# Changing a minibinder against the toxin RelE

The target is the addiction module toxin RelE from Sphingomonadaceae.

Target sequence: MRQIEWMGSSKEDLMDMPEDVRGVFGHGLYLAQEGQRHTNAKPYGSNIELIERHDGDTYRCIYSVNIGDDIYVLHAFQKKSTSGIAVPKHVKATIDARFKAAKLLAAAKKAQSKQDI

Starting binder: ENFTAPEIIEIIAGMLPVAIDRYRRGDGRRAARRFRASLETIGRLLKVLAPQIAKEARERRQQ

The two are predicted to dock like this:
């Protein structure tokens, strides 16, 4: 079973969301650990995005399944309900930085497991 | 293992301003918890960086 790797404050950000949203995202991440994908999951570049509406707000969770053997949660955030608006620049910057870090940590983890004889 | 020390430094350099900006924009205690979590990730990157610097220094001495 693949493990969840939380990049930066992504776990804290998700845990601050409403209970119903946390439940949907938690289930989506559980399915990802089993190699499955939630029906509401959408592509976000080479990553995957979960989206949930709650009380007029939109919540998003971006994670990767293509970096090593684990699930890397890159960002969880709230966006004001405005359909079709591009991801804000600072949110994109957060995701991009954490994606690069996740690639590095996955590569280091693979190298470390070869050295742990 | 494909990452050079400069590349690791660039990744850390990319993460830190984002974490600082979010800290400045957040409220007190939540901002602190989030920043500490971000520092935890950066700490993991530093643990990869330090040995890589030493390895590259040894390799330069062999030239």
């Amino acid at each position: 079973m693949r493990q969840i790797e939380w990049m930066g404050s992504s776990k804290e950000d998700l845990m601050d969301m409403p209970e119903d949203v946390r439940g949907v995202f938690g289930h989506g991440l559980y399915l990802a650990q089993e190699g499955q994908r939630h029906t509401n999951a959408k592509p976000y570049g080479s990553n995957i995005e979960l989206i949930e509406r709650h009380d007029g707000d939109t919540y998003r969770c971006i994670y990767s399944v293509n970096i090593g053997d684990d699930i890397y949660v890159l960002h969880a955030f709230q966006k004001k309900s405005t359909s079709g608006i591009a991801v804000p620049k600072h949110v994109k910057a957060t995701i991009d930085a954490r994606f690069k870090a996740a690639k590095l940590l996955a590569a280091a983890k693979k190298a470390q497991s070869k050295q742990d004889i | 293992e494909n990452f050079t020390a400069p590349e690791i430094i660039e990744i850390i350099a990319g993460m830190l301003p984002v974490a600082i900006d979010r800290y400045r924009r957040g409220d007190g205690r939540r901002a602190a918890r989030r920043f500490r979590a971000s520092l935890e990730t950066i700490g993991r990157l530093l643990k990869v960086l330090a040995p890589q610097i030493a390895k590259e220094a040894r390799e330069r001495r062999q030239q």

All structures and binding outcomes here come from computed models of the complex, not from measurement.

## Arg22Tyr, Arg34His, Ser38Tyr

What Arg22Tyr, Arg34His and Ser38Tyr do, basically, is sharply reduce predicted binding. In the parent, both arginines form salt bridges with target Asp13, and Arg34 also pairs with target Asp16. Neither tyrosine finds a lasting contact, His34 only grazes target Val24, and the binder shifts. Losing positive charge at this acidic patch may contribute.

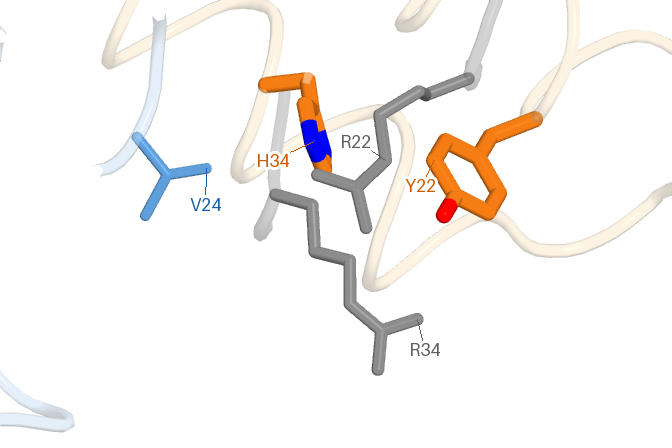
Arg34His and Arg22Tyr near target Val24, with the parent overlaid on the new pose, old side chains gray, new ones orange and target residues blue. Dashes in these pictures mark polar contacts in a single prediction; the text goes by what most predictions agree on, which may be fewer bonds.

## Glu1Gln, Arg34Trp, Ser38Lys

Introduced into this binder, Glu1Gln, Arg34Trp and Ser38Lys are a major predicted setback. No reliable pose emerges, so new contacts cannot be read. Tryptophan cannot reproduce Arg34's salt bridges, and lysine adds positive charge near target Arg98.

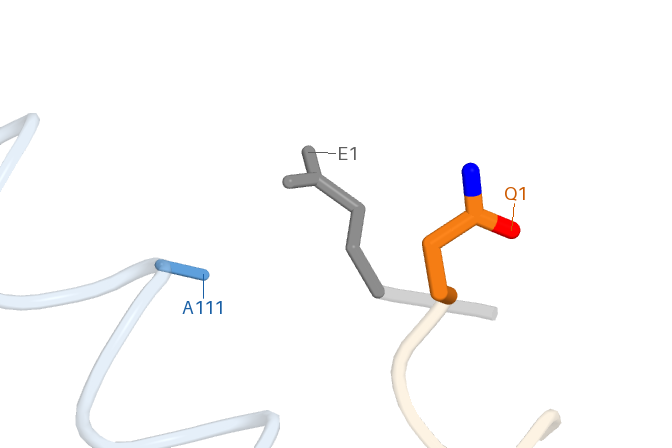
Glu1Gln near target Ala111, overlaid on the parent's pose.

## Glu1Asn, Arg34Leu

The Glu1Asn, Arg34Leu variant has lower predicted affinity than the parent. The binder sits differently, with Asn1 making a backbone hydrogen bond to target Trp6. Uncharged Leu34 gives up target Asp13 and Asp16 and only brushes Val24.

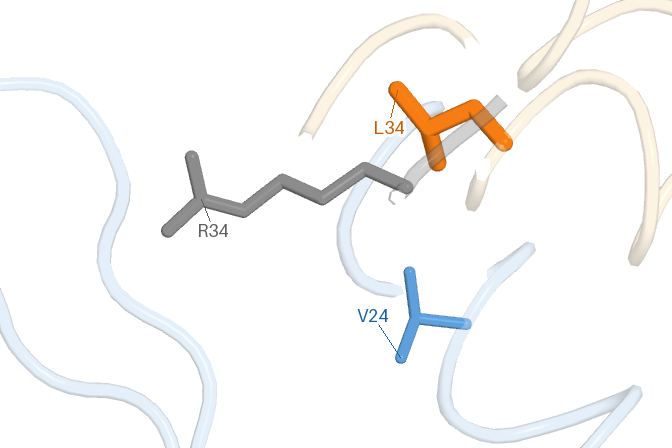
Arg34Leu near target Val24, with the parent overlaid on the new pose.

## Gly14Glu, Arg33Lys, Glu40Arg

What Gly14Glu, Arg33Lys and Glu40Arg do to predicted binding is strengthen it. Gly14, in the binder's first helix, hardly reached target Ala97, whereas Glu14 forms a salt bridge with target Lys100. In the second helix, Lys33 gains packing against target Glu12, while position 40 has no stable contact either way. Better charge matching is a plausible cause, and this variant becomes the parent.

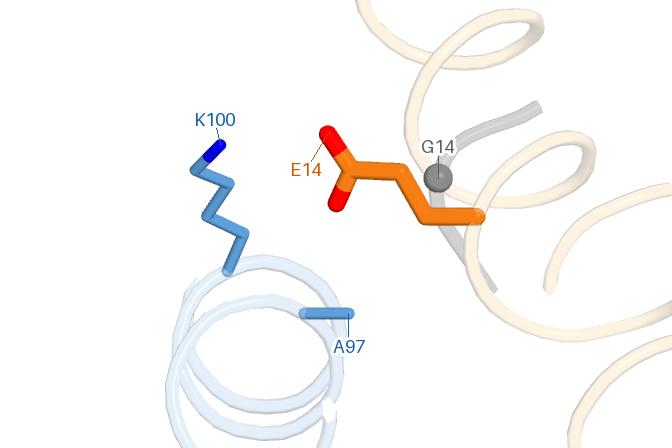
Gly14Glu with target Ala97 and Lys100.

## Lys33Trp, Val48Met

Lys33Trp with Val48Met on the target: a large predicted impairment. Trp33 loses the lysine's charge and most of its contact with target Glu12. Met48 keeps valine's packing on target Leu104 and adds Ala108, so reaching more residues does not ensure a better fit.

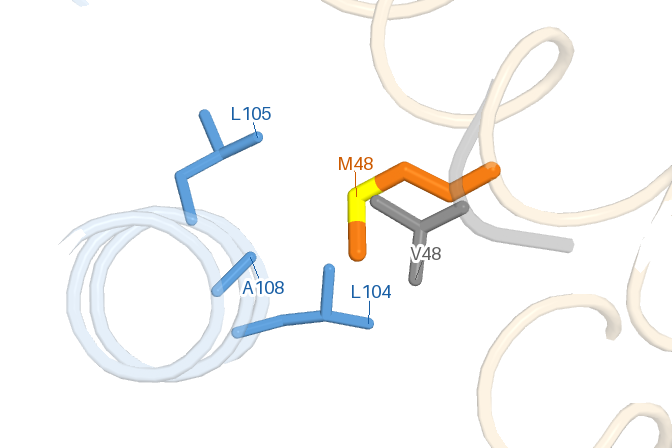
Val48Met with target Leu104, Leu105 and Ala108.

## Glu14Phe, Val48Phe

What Glu14Phe and Val48Phe do, basically, is cut predicted binding steeply. Phe14 rests on target Ala97 but cannot form the salt bridge to Lys100. Phe48 trades target Leu104 for Leu105 and Ala108, again suggesting that a side chain larger than valine fits poorly here.

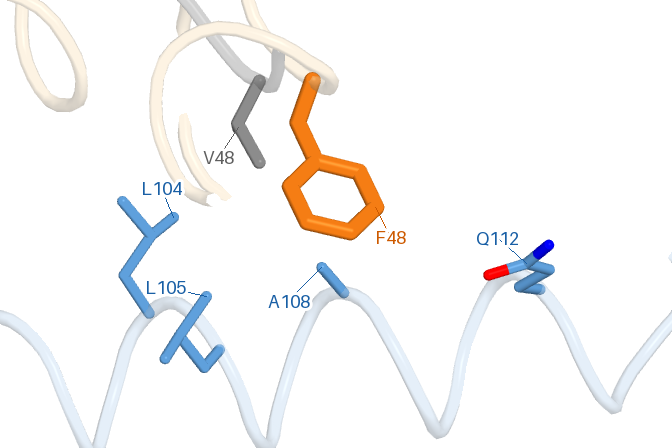
Val48Phe with target Leu104, Leu105, Ala108 and Gln112.

## Phe3Pro, Ile8Gly, Arg30Gln

Introduced together, Phe3Pro, Ile8Gly and Arg30Gln are a severe setback for predicted binding. Pro3, in the binder's opening loop, keeps target Leu104 but loses Lys103, and Gly8 has no side chain to cover Leu104 as isoleucine did. Position 30 stays marginal to target Asp16. Reduced hydrophobic packing is a likely cause, and glycine may also loosen the first helix.

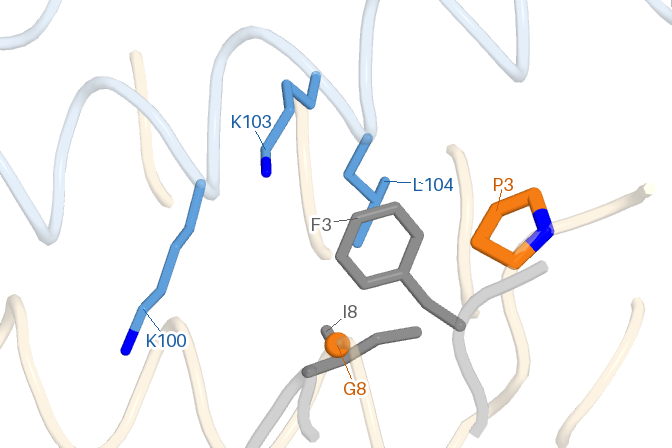
Phe3Pro and Ile8Gly with target Lys100, Lys103 and Leu104.

## Arg34Ala, Arg44Glu, Leu45Tyr

For Arg34Ala, Arg44Glu and Leu45Tyr, predicted affinity is far below the parent's. The binder has no dependable placement. Ala34 cannot pair with the target's aspartates, Glu44 puts an acid where arginine paired with target Glu5, and tyrosine may crowd target Ala101, Leu104 and Leu105. Any of these could contribute.

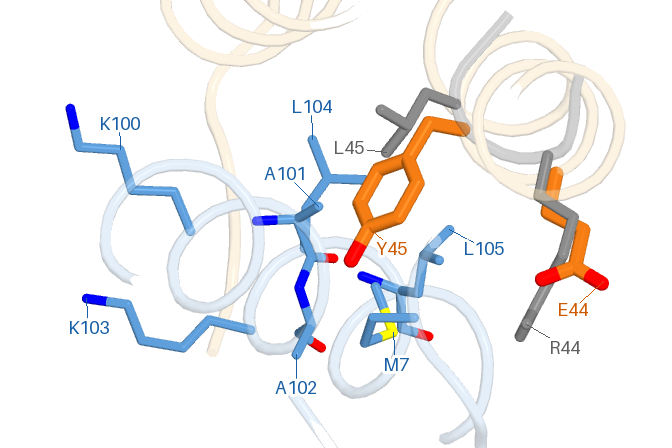
Leu45Tyr and Arg44Glu overlaid on the parent's pose, with target Met7 and Lys100 through Leu105.

## Phe3Gly, Arg22Leu

What Phe3Gly and Arg22Leu do to predicted binding is weaken it. Gly3 leaves target Lys103 and Leu104, and Leu22 leaves target Ser9 and Asp13. Binder Ile8, Ile11 and Glu14 also lose contacts, suggesting that the first helix is less well seated, although Arg34 and Leu49 in the second gain some.

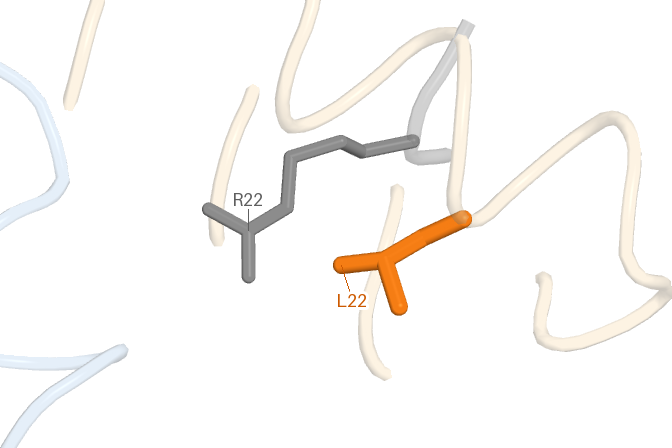
Arg22Leu, with the parent overlaid on the new pose.

## Ser38Asp, Leu45Ala

Ser38Asp with Leu45Ala on the target: a predicted improvement. Where serine made only faint contact, Asp38 hydrogen-bonds to the backbone of target Ser9 and forms a salt bridge with target Arg98. Ala45 gives up most of leucine's packing, yet binder Phe3, Glu14 and Met15 gain packing on target Ala107, Lys100 and Ala101, respectively. The smaller residue may let the first helix settle closer. Both changes carry forward.

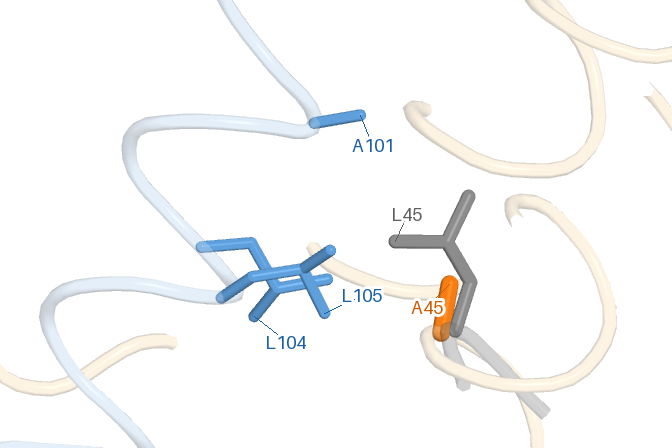
Leu45Ala with target Ala101, Leu104 and Leu105.

## Glu14Ser, Arg22Ser

What Glu14Ser and Arg22Ser do, basically, is leave predicted binding about as it was. The serines lose the salt bridges to target Lys100 and Asp13, and binder Met15 slips off target Ala97. Neither bridge seems essential in this parent, which stays in place. Removing Arg22 also relieves its closeness to the like-charged target Arg98, possibly offsetting the losses.

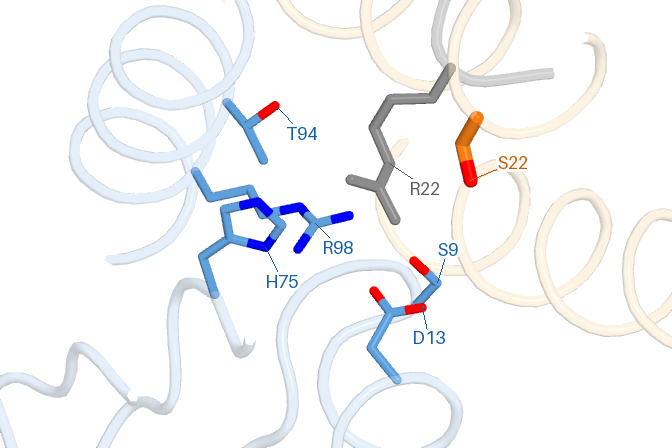
Arg22Ser with target Ser9, Asp13, His75, Thr94 and Arg98.

## Lys33Leu, Arg34Tyr

Introduced into this parent, Lys33Leu and Arg34Tyr are a setback for predicted binding. Leu33 still lies against target Glu12, while Tyr34 contacts target Ser9 and Glu12 and hydrogen-bonds to Asp16. The salt bridges from position 34 are gone, however, and neutral contacts appear to be a poor substitute on this acidic surface.

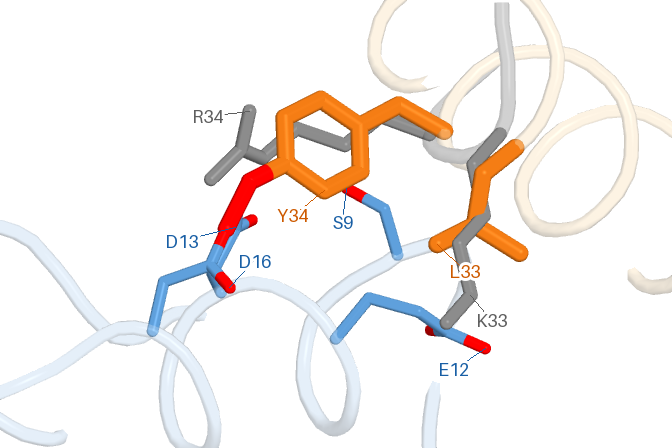
Arg34Tyr and Lys33Leu with target Ser9, Glu12, Asp13 and Asp16.

## Asp21Arg, Thr41Ser

The Asp21Arg, Thr41Ser variant has much lower predicted affinity than the parent. Arg21 loses aspartate's faint contact with target His90. The pose shifts, and Ser41 skims target Leu31 instead of hydrogen-bonding to the Gly8 backbone. Serine retains a hydroxyl, so the contacts do not readily explain the shift.

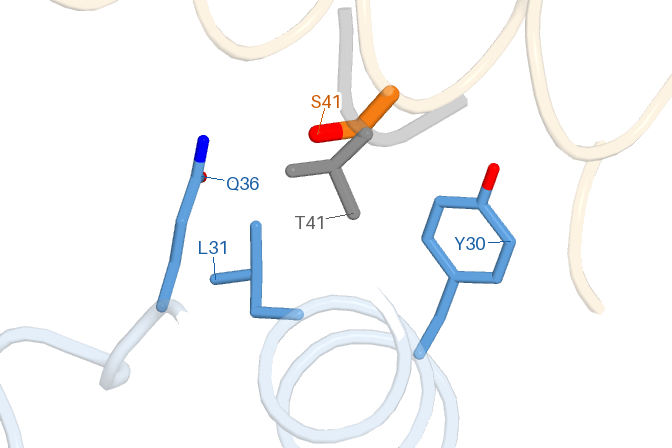
Thr41Ser near target Tyr30, Leu31 and Gln36, with the parent overlaid on the new pose.

## Glu1Gln, Ala5Val

What Glu1Gln and Ala5Val do to predicted binding is strengthen it. Position 1 only grazes target Ala107 before and after, position 5 has no persistent target contact, and binder Met15 loses its packing on target Ala97. The contacts do not account for the gain. This variant becomes the parent.

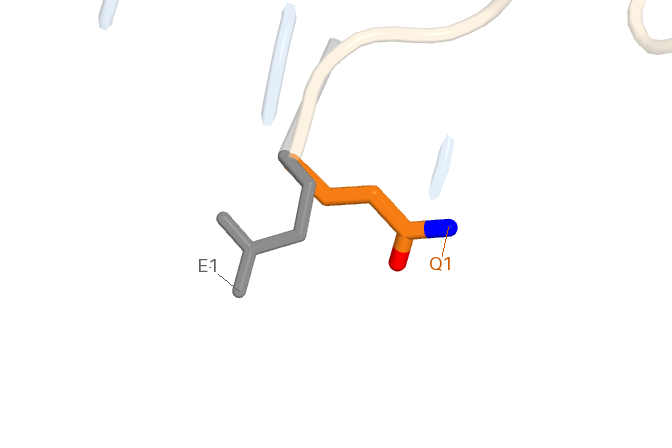
Glu1Gln at the binder's N-terminus.

## Ile8Trp, Glu14Gln

Ile8Trp with Glu14Gln on the target: a large predicted impairment. Trp8 loses isoleucine's packing on target Leu104, and binder Phe3 leaves target Ala107, though binder Arg22 gains target Thr94. Gln14 cannot keep the salt bridge to target Lys100. Since that bridge was dispensable in the double-serine variant, the bulky tryptophan is the likelier cause.

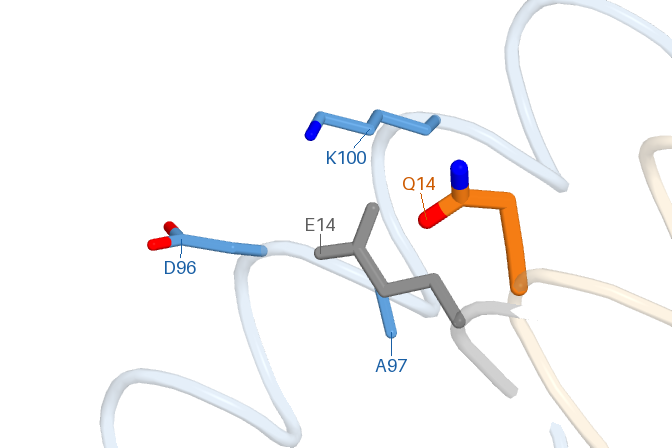
Glu14Gln with target Asp96, Ala97 and Lys100.

## Arg25His, Ala45Met

What Arg25His and Ala45Met do, basically, is reduce predicted binding. His25 loses arginine's packing on target His90. Met45 contacts target Ala101, Leu104 and Leu105 as leucine once did, while binder Met15 loses Ala101. Positions 15 and 45 may compete for that space.

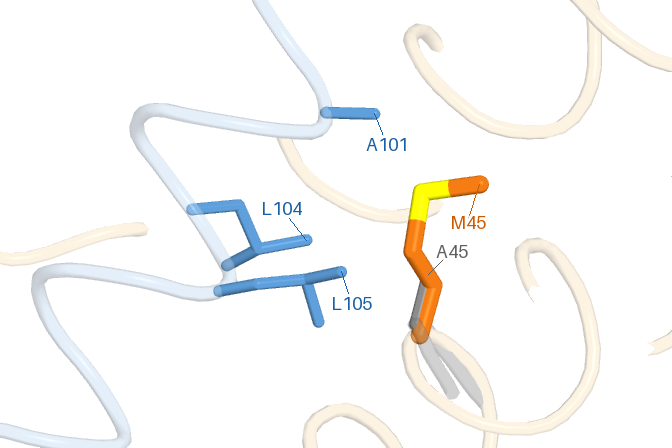
Ala45Met with target Ala101, Leu104 and Leu105.

## Arg30Tyr, Thr41Leu

Introduced together, Arg30Tyr and Thr41Leu are a roughly neutral change for predicted binding. Tyr30 drops a marginal contact with target Asp16. Leu41 exchanges the hydrogen bond to target Gly8 for packing on Met7, Gly8 and Ala101, and binder Arg40 loses a salt bridge it makes with target Glu12 in the parent. The new packing may balance these losses. The parent is kept.

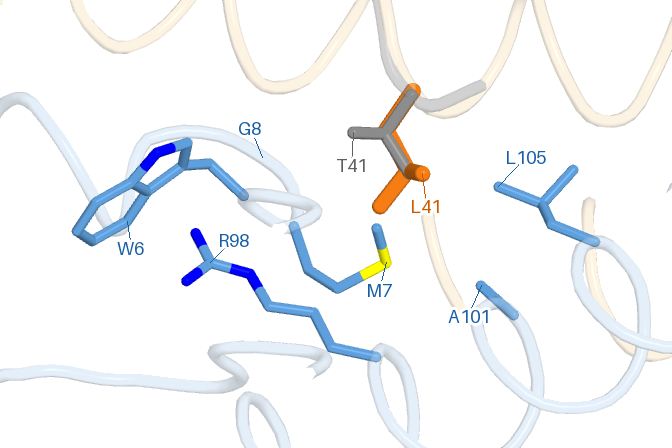
Thr41Leu with target Trp6, Met7, Gly8, Arg98, Ala101 and Leu105.

## Met15Ile, Arg25Leu, Ala37Asn

For Met15Ile, Arg25Leu and Ala37Asn, predicted affinity is below the parent's. Ile15 packs against target Ala97 and Arg98 instead of Ala101, and Leu25 loses target His90. Asn37 turns from target Ser9 to hydrogen-bond with Glu12, possibly displacing binder Arg40, whose salt bridge there disappears.

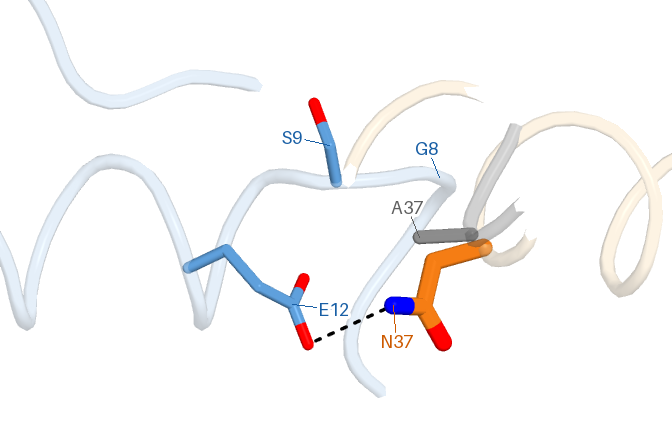
Ala37Asn with target Gly8, Ser9 and Glu12.

## Glu14Trp, Asp38Ser, Arg44Phe

What Glu14Trp, Asp38Ser and Arg44Phe do to predicted binding is weaken it greatly. The model finds no trustworthy pose. The changes remove the charges that paired with target Lys100, Arg98 and Glu5, which may be too much to lose at once.

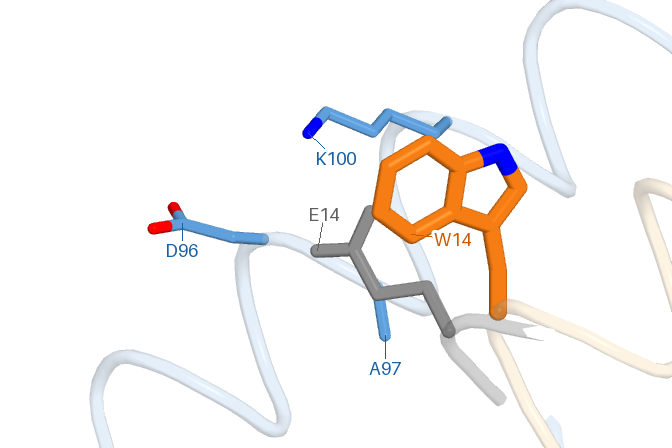
Glu14Trp with target Asp96, Ala97 and Lys100.

## What this target wants

The best design carries Glu1Gln, Ala5Val, Gly14Glu, Arg33Lys, Ser38Asp, Glu40Arg and Leu45Ala. It has a confidently modelled interface and far better predicted binding than the start.

Final binder: QNFTVPEIIEIIAEMLPVAIDRYRRGDGRRAAKRFRADLRTIGRALKVLAPQIAKEARERRQQ

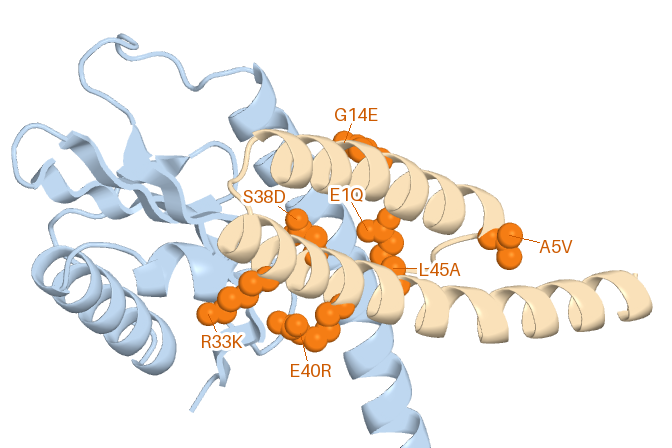
The final complex, with the target pale blue, the binder pale orange and side chains that differ from the start as orange spheres.

Every variant combines changes, so preferences at single positions are inferred. The predictions favor matched charges from the binder's second helix. Arg34, facing target Asp13 and Asp16, is the best supported, since every variant replacing it fares worse. Arg44 pairs with target Glu5, Lys33 and Arg40 meet target Glu12, and Asp38 engages target Arg98 and the Ser9 backbone.

Along the target helix bearing Ala101, Leu104 and Ala108, the predictions favor hydrophobic side chains of fitting size: binder Phe3, Ile8, Ile11, Met15 and Val48, with a small alanine at 45. Binder Arg25 adds packing on target His90. There is some latitude elsewhere, as serines at binder positions 14 and 22 are tolerated together, as are Tyr30 and Leu41.

The models argue against removing the arginines at binder positions 34 and 44, stripping the side chains from 3 and 8, placing large aromatics at 8 or 14, and adding bulk at 45 or 48.